Engineer: What are we looking at, and what is the binder we start from?

Analyst: The target is a DUF4219 domain-containing protein from rosids, possibly a single domain of it. The binder is a nanobody. Everything said here about poses and binding is computed from modelled structures, and none of it has been tested in the lab.

Target sequence: MGKRSLPFHYPLLTKDNYDSWSICVKAILGSQGAWEIVSSGYEVPEDEMNLNQGQKDALEKNQKKDQHAISIIHQCLNDLTFEYVANTTTSKEAWDILGKSFKGVEKVKKIRVQTLISEFEAL

Starting nanobody: QVQLAESGGGLVQPGGSLRLSCSASGGRSVIYDMGWYRQAPGKQRELVASINLVIEGVTNYADSVKGRFTISRDNVEKRVYLEMNNLKPEDTAVYYCNAETVKREYWGQGTQVTVSS

Predicted starting complex, target first:
């Protein structure tokens, strides 16, 4: 019996699922060795001509890891959201934009409700 | 890096309307949220309206302007509008455009809106 191992069902980001979406996508990225480049980023030099060979090799490895990570993230987005983050320089930038945009929507709703309850109770 | 240009302020009578515009230019930072704040003399700057540029249909309004003000964006350009209807003397303030990126926020120079007879 084959296992249920059809990874073509990457979770799709919506305005209502950021918390669960992010947990799932972090796990996918981690399983492919790609979470660290998203979470920490890497140095993007202004001028590659001034790098020694060791620095050029390290940059190339980071760029490849980053391209892999961003390709996974892009598959988890609808067309409109993909278009918005398509021009980011790094997967970290794309990830941070998604977090700021989508996480804030849910957190604002939760914080407002708690604030109103707290103000009432302080009477 | 990112530069914000406001326009559309001015003098209007109570009950009148104005449309503010703000355009963002420069920089390589992705702007994910834009909005309008206002500050009257002697008062703290307060949010008027904001719009999420990544998620369609996500806006936020101060209670004092709900139903009278509408924020919208140009689908093609980094530009937002504030339609202000049924203006009241208490809406008199300097209105500032705001834009947020993951690294920092940016502010315009401000445009004066005066609602007076």
């Amino acid at each position: 019996m084959g296992k249920r191992s059809l990874p073509f069902h990457y979770p799709l980001l919506t305005k209502d699922n950021y918390d669960s979406w992010s947990i799932c996508v972090k796990a996918i990225l981690g399983s492919q060795g790609a979470w660290e480049i998203v979470s920490s980023g890497y140095e993007v030099p202004e001028d590659e001509m001034n790098l020694n060979q060791g620095q050029k090799d390290a940059l190339e490895k980071n760029q490849k890891k980053d391209q892999h990570a961003i390709s996974i993230i892009h598959q988890c987005l609808n067309d409109l959201t993909f278009e918005y983050v398509a021009n980011t320089t790094t997967s970290k930038e794309a990830w941070d934009i998604l977090g700021k945009s989508f996480k804030g929507v849910e957190k604002v709703k939760k914080i407002r409700v708690q604030t109103l309850i707290s103000e009432f109770e302080a009477l | 890096q990112v530069q914000l240009a406001e326009s559309g302020g001015g003098l209007v009578q109570p009950g009148g309307s104005l449309r503010l515009s703000c355009s963002a230019s420069g920089g390589r930072s992705v702007i994910y949220d834009m909005g309008w704040y206002r500050q009257a003399p002697g008062k703290q700057r307060e949010l008027v309206a904001s719009i999420n540029l990544v998620i369609e249909g996500v806006t936020n309004y101060a209670d004092s302007v709900k139903g009278r003000f509408t924020i919208s964006r140009d689908n093609v350009e980094k530009r937002v509008y504030l339609e202000m209807n049924n203006l009241k003397p208490e809406d008199t303030a300097v209105y500032y455009c705001n834009a947020e990126t993951v690294k920092r926020e940016y502010w315009g120079q401000g445009t004066q809106v005066t609602v007076s007879s």

Engineer: How does the starting design sit on the target?

Analyst: Numbering simply counts along each chain. The binder uses all three of its loops, mostly CDR1 and CDR2. In CDR1, Val30 rests against target Tyr84 and Ile97, the backbone of Ile31 hydrogen-bonds to Tyr84, and Tyr32 lies against target Lys100. In CDR2, the Asn52 side chain hydrogen-bonds to the backbone of target Ser101, Leu53 touches Tyr84, Val54 meets Tyr84, Ser101 and Phe102, and Ile55 covers Lys15 and Phe102. CDR3 adds Val102, against target Asp96 and Ile97. The binder's side is largely greasy, while the target's mixes aromatic, aliphatic and charged residues.

Engineer: The first step is in CDR1, at the residue whose backbone bonds to target Tyr84: Ile31 to Phe. What does it do?

Analyst: It is predicted to improve binding, so it becomes the parent. Phe31 keeps the backbone hydrogen bond to target Tyr84, and neighbouring Val30 now also touches target Asn87. The bond itself is unchanged, so the gain may come from the larger aromatic side chain settling the loop a little differently, though the contacts don't prove it.

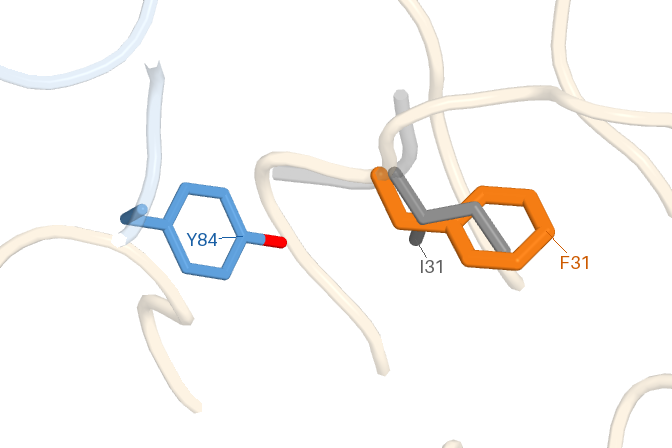
Ile31 to Phe beside target Tyr84, with the old side chain in gray, the new one in orange and the target in blue. In every panel, a dashed line is a polar contact in that particular model; the text follows the consensus of the predictions, so the two can differ.

Engineer: The next step combines three mutations: Phe31 to Lys in CDR1, Leu53 to Val in CDR2 and Glu105 to Ile in CDR3. How does the set fare?

Analyst: It is predicted to be very harmful, and the parent stays. In the parent, Phe31 holds Tyr84 through its backbone, Leu53 touches the same tyrosine, and Glu105 has no steady contact with the target. With all three changed, the model finds no reliable placement for the binder, so there are no new contacts to compare. Swapping an aromatic residue for a charged one and trimming Leu53 could both weaken the grip around Tyr84, but the step can't say which mutation does the damage.

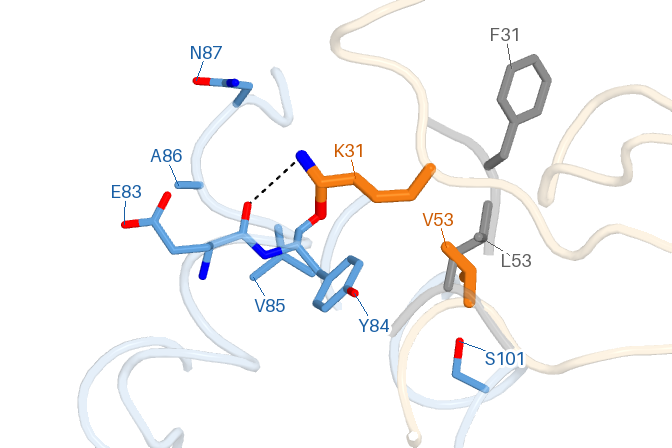
Phe31 to Lys and Leu53 to Val, near target residues Tyr84, Asn87 and Ser101.

Engineer: Another triple: Phe31 to Leu, Leu53 to Met, and Val102 to Ile in CDR3. What happens?

Analyst: This variant is expected to be a much weaker binder, so the parent is kept. Leu31 has no steady contact, so the backbone hydrogen bond to target Tyr84 is gone. Met53 only grazes that tyrosine, where Leu53 rested on it. Ile102 does well locally, keeping target Asp96 and Ile97 and adding Lys100. The binder also shifts on the target, and Val54 loses Phe102. A plausible reading is that the extra CDR3 contact doesn't make up for a looser hold on Tyr84, but the three mutations can't be separated.

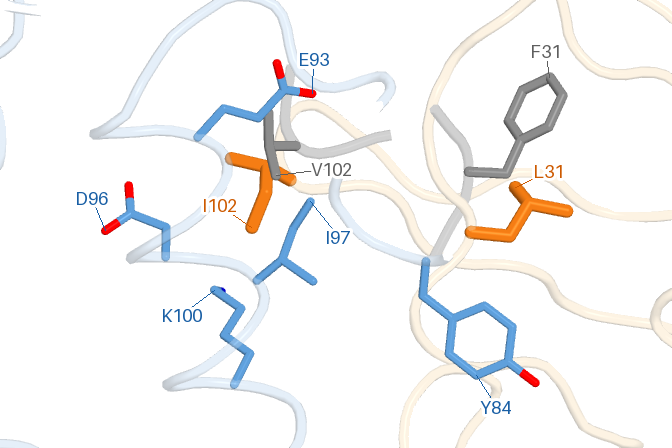
Phe31 to Leu and Val102 to Ile, with target residues Tyr84, Asp96, Ile97 and Lys100.

Engineer: Phe31 to Leu comes up again, now with Tyr32 to Phe and Leu53 to Tyr. Is this set any different?

Analyst: It is predicted to impair binding severely, and the parent remains. Before the change, residue 31 bonds to target Tyr84 through its backbone, Tyr32 lies on Lys100 and Leu53 touches Tyr84. Afterwards the model gives no trustworthy pose, so none of these contacts can be followed. Tyr32 to Phe removes only a hydroxyl, while Leu53 to Tyr puts a much bulkier side chain against Tyr84. Either could matter, as could the loss of Phe31, and nothing here isolates one.

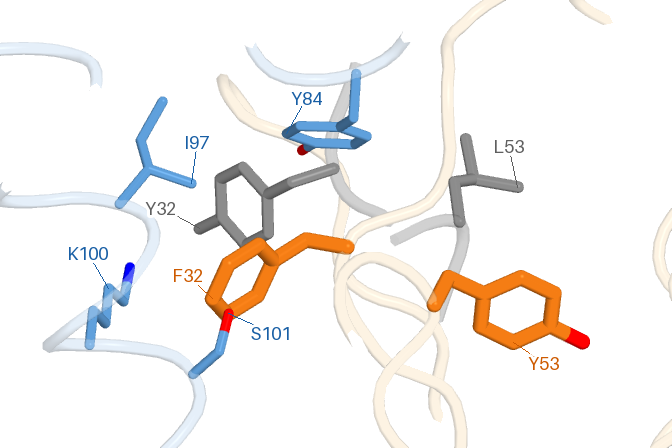
Tyr32 to Phe and Leu53 to Tyr, near target residues Tyr84, Ile97, Lys100 and Ser101.

Engineer: Now a single mutation toward the end of CDR2: Val58 to Ile. In the parent, Val58 rests on target Val105. What does the extra carbon do?

Analyst: On this parent it is predicted to be very harmful, and it isn't carried forward. The parent has a small greasy contact between the binder's Val58 and the target's Val105. With Ile58, the model no longer settles on a dependable pose. Since the two side chains are equally greasy, the likeliest issue is size: the larger one may not fit beside its present neighbours.

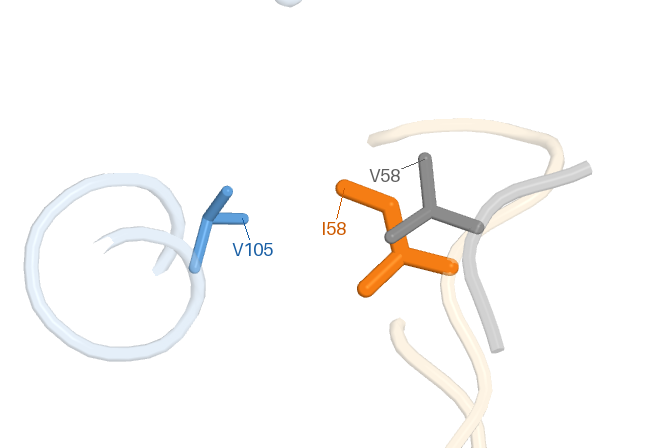
Val58 to Ile beside target Val105.

Engineer: Back to CDR1, with Tyr32 to Val on its own. What becomes of the contact with target Lys100?

Analyst: The contact survives, yet the variant is expected to be a weaker binder, so the parent stands. Val32 touches Lys100 and also reaches Ile97, but the binder shifts. Val30 loses Asn87, Val54 loses Phe102, and the binder's Lys66 ends up near target Arg112, where like charges repel. Valine lacks the aromatic ring that tyrosine lays against the lysine, and that may be why the original pose isn't held.

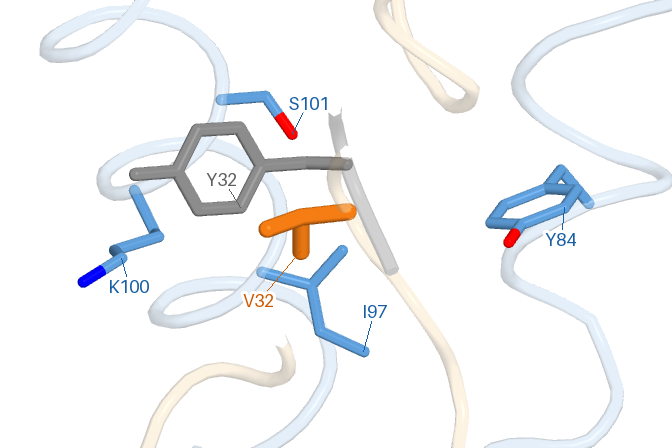
Tyr32 to Val, with target residues Tyr84, Ile97, Lys100 and Ser101.

Engineer: The next step is Ile55 to Val in CDR2. Ile55 touches target Lys15, Phe102 and Val105 in the parent. What does the smaller side chain do?

Analyst: It is predicted to be helpful, and the Val55 version is the new parent. Val55 still covers Lys15 and Phe102, gives up Val105 and picks up Ser101. Next to it, the backbone of Glu56 now hydrogen-bonds to target Lys15. The slimmer side chain may let this stretch of CDR2 sit closer to the target.

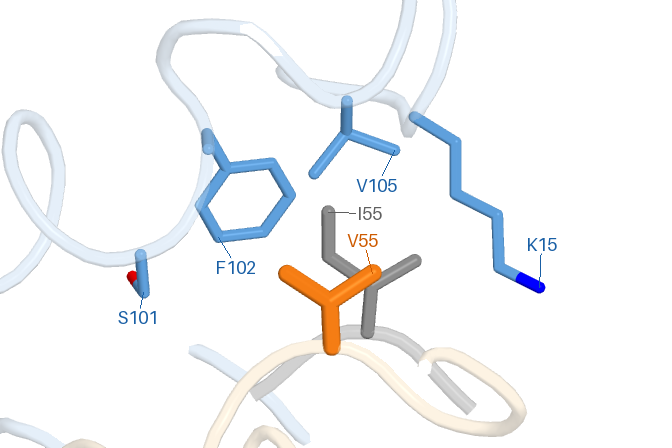
Ile55 to Val, with target residues Lys15, Ser101, Phe102 and Val105.

Engineer: On that parent, consider Val30 to Ile in CDR1. Val30 rests on target Tyr84, Asn87 and Ile97. Does a longer side chain change much?

Analyst: Binding is predicted to be about the same, so the mutation is harmless but isn't adopted. Ile30 keeps Ile97, loses Tyr84 and Asn87, and gains Thr88. One greasy side chain replaces another, and the contacts seem to trade off rather than add up.

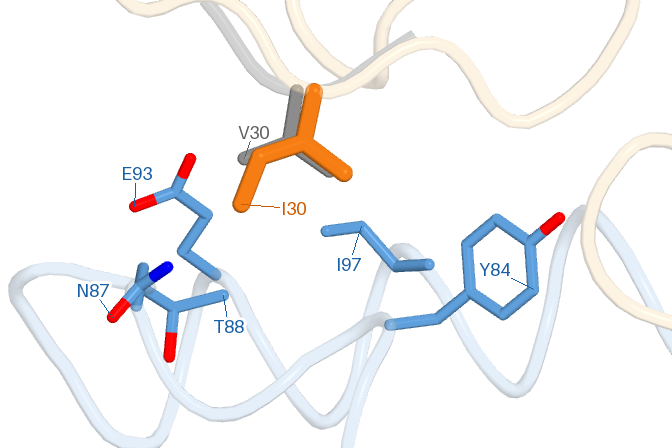
Val30 to Ile, with target residues Tyr84, Asn87, Thr88, Glu93 and Ile97.

Engineer: One residue earlier, Ser29 to Gly. Ser29 has no steady contact with the target. Does the change register at all?

Analyst: Hardly: it is predicted to be harmless, with binding essentially level, and the parent is kept. Gly29 doesn't touch the target either. The one difference is next door, where Val30 loses Asn87. That contact is evidently not decisive here.

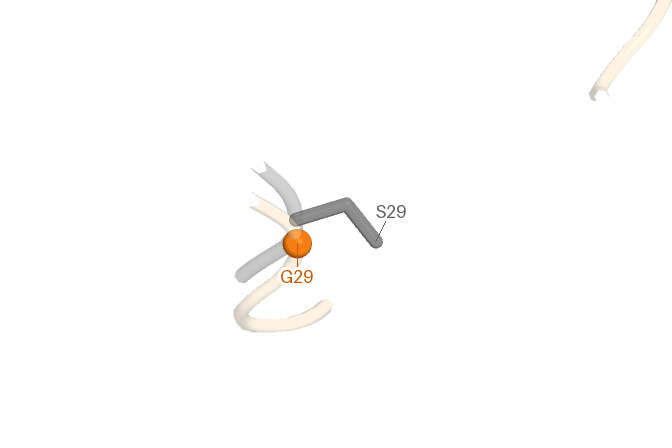
Ser29 to Gly, with no target residue close enough to be drawn.

Engineer: In the middle of CDR2, Val54 touches target Tyr84, Ser101 and Phe102. What about Val54 to Leu?

Analyst: It is predicted to impair binding, and the parent holds. Leu54 keeps all three contacts and even adds Ile97, so at the position itself nothing seems lost. The cost shows nearby, where the Glu56 backbone gives up its hydrogen bond to target Lys15. The bulkier side chain may be pushing the loop slightly out of place.

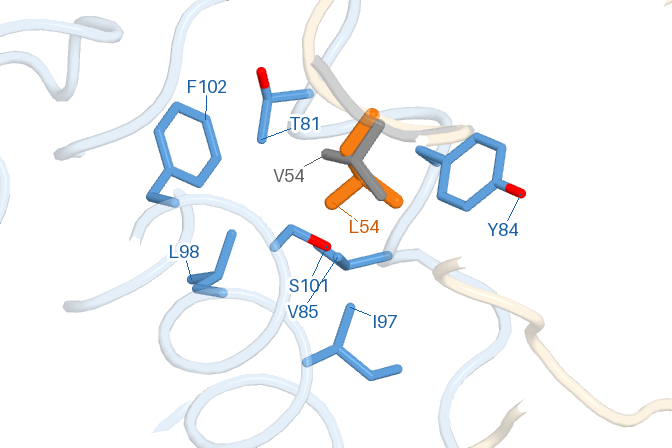
Val54 to Leu, near target residues Tyr84, Ile97, Ser101 and Phe102.

Engineer: Asp33 to Glu is next, at the end of CDR1. Both residues are acidic, and Asp33 has no steady contact with the target. What is the effect?

Analyst: No real change is predicted, and the parent stays as it is. Glu33 keeps the negative charge, is one carbon longer and still doesn't reach the target. With charge preserved and no contact at stake, a neutral result makes sense.

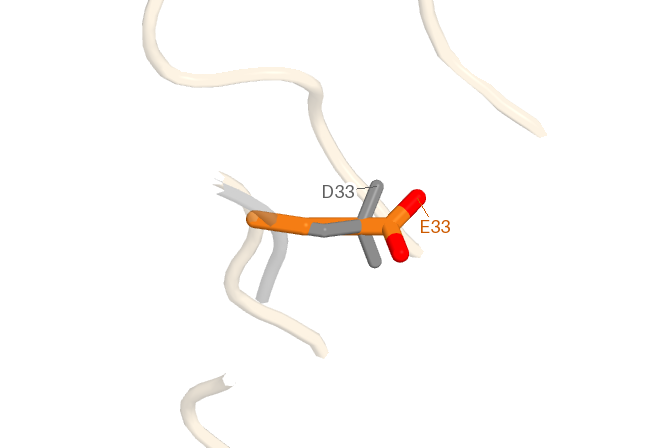
Asp33 to Glu, with no target residue near enough to be drawn.

Engineer: Tyr32 once more, this time to Gln. In the current parent Tyr32 touches target Lys100 and Ser101. Can a polar side chain stand in?

Analyst: Apparently not: the variant is expected to be a much weaker binder, and Tyr32 is retained. With Gln32 the model can't place the binder with any assurance, so the contacts to Lys100 and Ser101 have no clear replacement. Glutamine is polar but has no aromatic ring, which again suggests that the ring matters against this lysine.

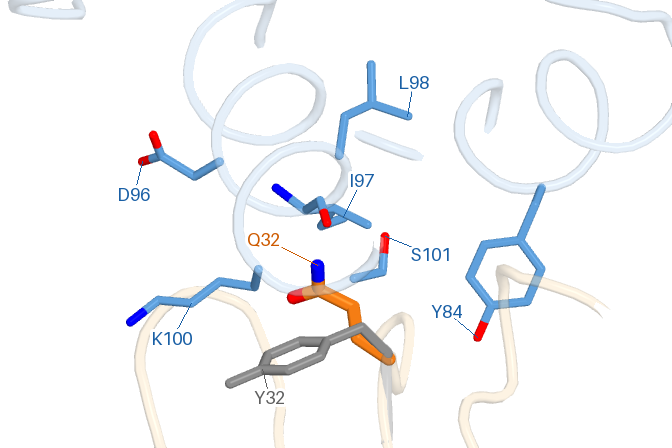
Tyr32 to Gln, near target residues Asp96, Ile97, Lys100 and Ser101.

Engineer: Position 55 returns with Val55 to Gly, which removes the side chain altogether. What follows?

Analyst: It is predicted to be very harmful, and the parent keeps Val55. The contacts with target Lys15, Ser101 and Phe102 disappear, leaving Gly55 just grazing Leu80 and Thr81. The binder moves: Glu56 loses its backbone bond to Lys15, Val30 loses Asn87, and Asn52 exchanges its bond to the Ser101 backbone for other contacts with that serine. Binder Asn75 gains Tyr84. These gains don't seem to offset the missing greasy side chain.

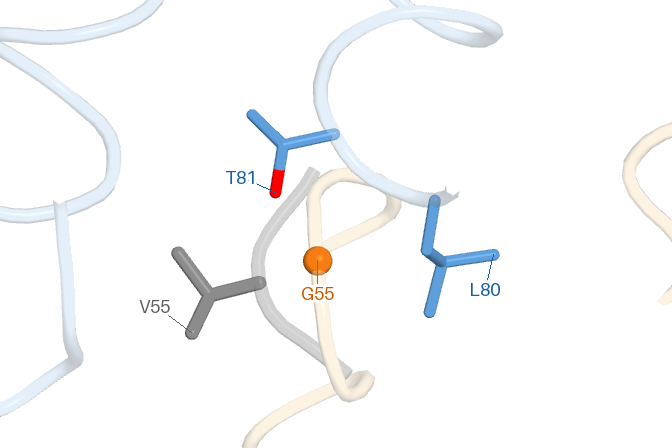
Val55 to Gly, with target residues Leu80 and Thr81.

Engineer: Now Val54 to Thr, nearly the same size but more polar. How does it compare?

Analyst: It is predicted to impair binding badly, so the parent remains. Val54 rests on target Tyr84, Ser101 and Phe102, while for Thr54 the modelling yields no pose worth trusting. As the two side chains are so alike in size, the added polarity is the likely problem in a spot flanked by two aromatic residues.

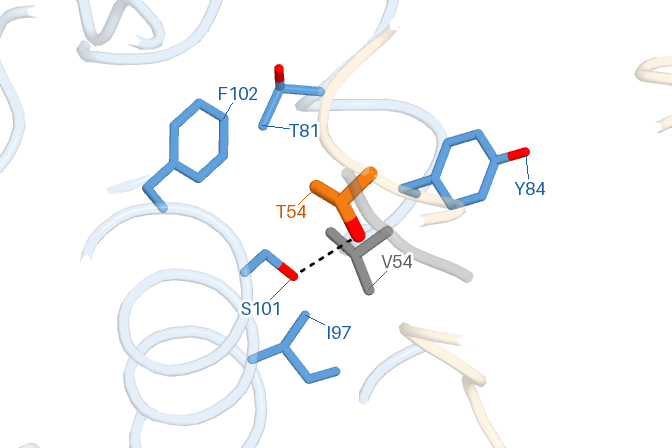
Val54 to Thr, with target residues Thr81, Tyr84, Ile97, Ser101 and Phe102.

Engineer: A triple follows: Tyr32 to Asp, Asn52 to His and Val54 to Phe. What is the verdict?

Analyst: Much weaker binding is expected, and the parent is unchanged. In the parent, Tyr32 touches target Lys100 and Ser101, the Asn52 side chain bonds to the Ser101 backbone, and Val54 covers Tyr84, Ser101 and Phe102. All three are altered at once, and the pose becomes too uncertain to read. Asp32 could in principle attract Lys100, but any such benefit doesn't rescue the set. Which mutation costs most stays open.

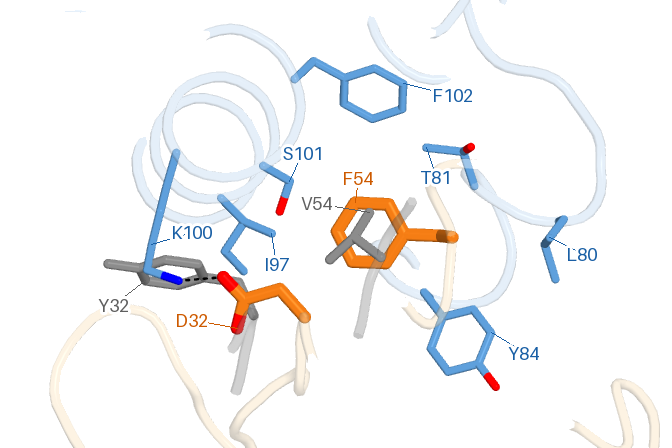
Tyr32 to Asp and Val54 to Phe, near target residues Tyr84, Lys100, Ser101 and Phe102.

Engineer: One more triple: Val30 to Ile and Val58 to Ile, both seen before on their own, together with Glu100 to Lys in CDR3. What does the combination do?

Analyst: It is predicted to improve binding, and it becomes the parent. Ile30 touches target Tyr84, Thr88 and Ile97, having traded Asn87 for Thr88. Ile58 rests on Val105, just as Val58 did. Lys100 of the binder, like Glu100 before it, has no steady contact with the target. Val30 to Ile is neutral alone on this same parent. Val58 to Ile is harmful alone, but that was with Ile55; the slimmer Val55 may leave it more room. The contacts don't explain what Glu100 to Lys adds, and the gain belongs to the set.

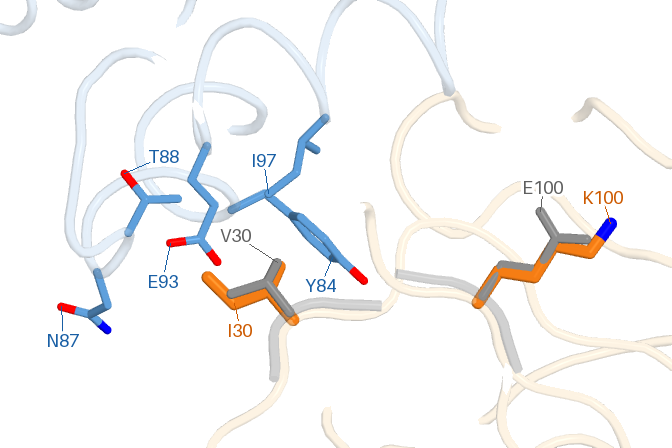
Val30 to Ile and Glu100 to Lys, with target residues Tyr84, Asn87, Thr88, Glu93 and Ile97.

Engineer: Where does that leave the design overall?

Analyst: That was the last step, so this parent is the best design. It carries Ile30, Phe31, Val55, Ile58 and Lys100, and is expected to be a much stronger binder than the starting nanobody, with a confidently predicted interface.

Final nanobody: QVQLAESGGGLVQPGGSLRLSCSASGGRSIFYDMGWYRQAPGKQRELVASINLVVEGITNYADSVKGRFTISRDNVEKRVYLEMNNLKPEDTAVYYCNAKTVKREYWGQGTQVTVSS

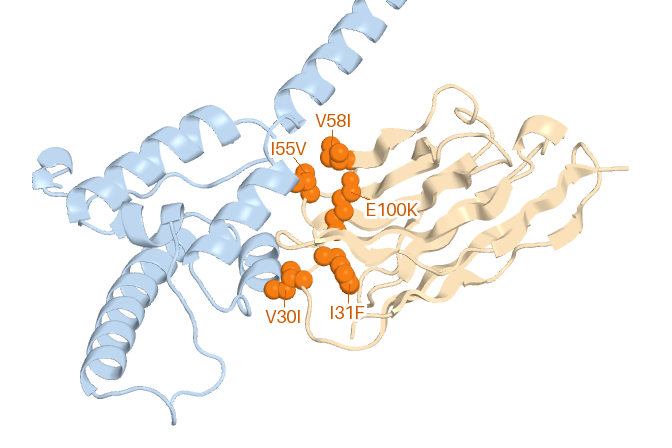
The whole final complex, with the target in pale blue, the binder in pale orange and the side chains that differ from the start as orange spheres.

Engineer: So what does this target want from a binder?

Analyst: The predictions favor a compact, greasy CDR2 and an aromatic CDR1. At position 54, valine is preferred: leucine is worse, threonine much worse, and phenylalanine appears only in a failed set. Position 55 also suits valine, with isoleucine second and glycine poor, so it needs a greasy side chain of modest size over target Lys15 and Phe102.

In CDR1, Tyr32 should stay against target Lys100, since valine and glutamine each cost binding on their own. Phenylalanine at 31 beats isoleucine while its backbone bonds to Tyr84; leucine and lysine there fail only in company, so the case against them is weaker. Position 30 accepts valine or isoleucine.

Keep Asn52, whose side chain bonds to the Ser101 backbone, and Leu53 on Tyr84, though their replacements were only tried within sets. Val102 serves well against Asp96 and Ile97, and isoleucine there is unresolved. At 58, isoleucine seems to depend on its surroundings, so judge it together with position 55. Positions 29 and 33 tolerate the small changes tried and offer little to gain. Above all, avoid polar or oversized residues in the middle of CDR2, and don't count contacts alone: Leu54 touches more of the target and is still predicted to bind less well.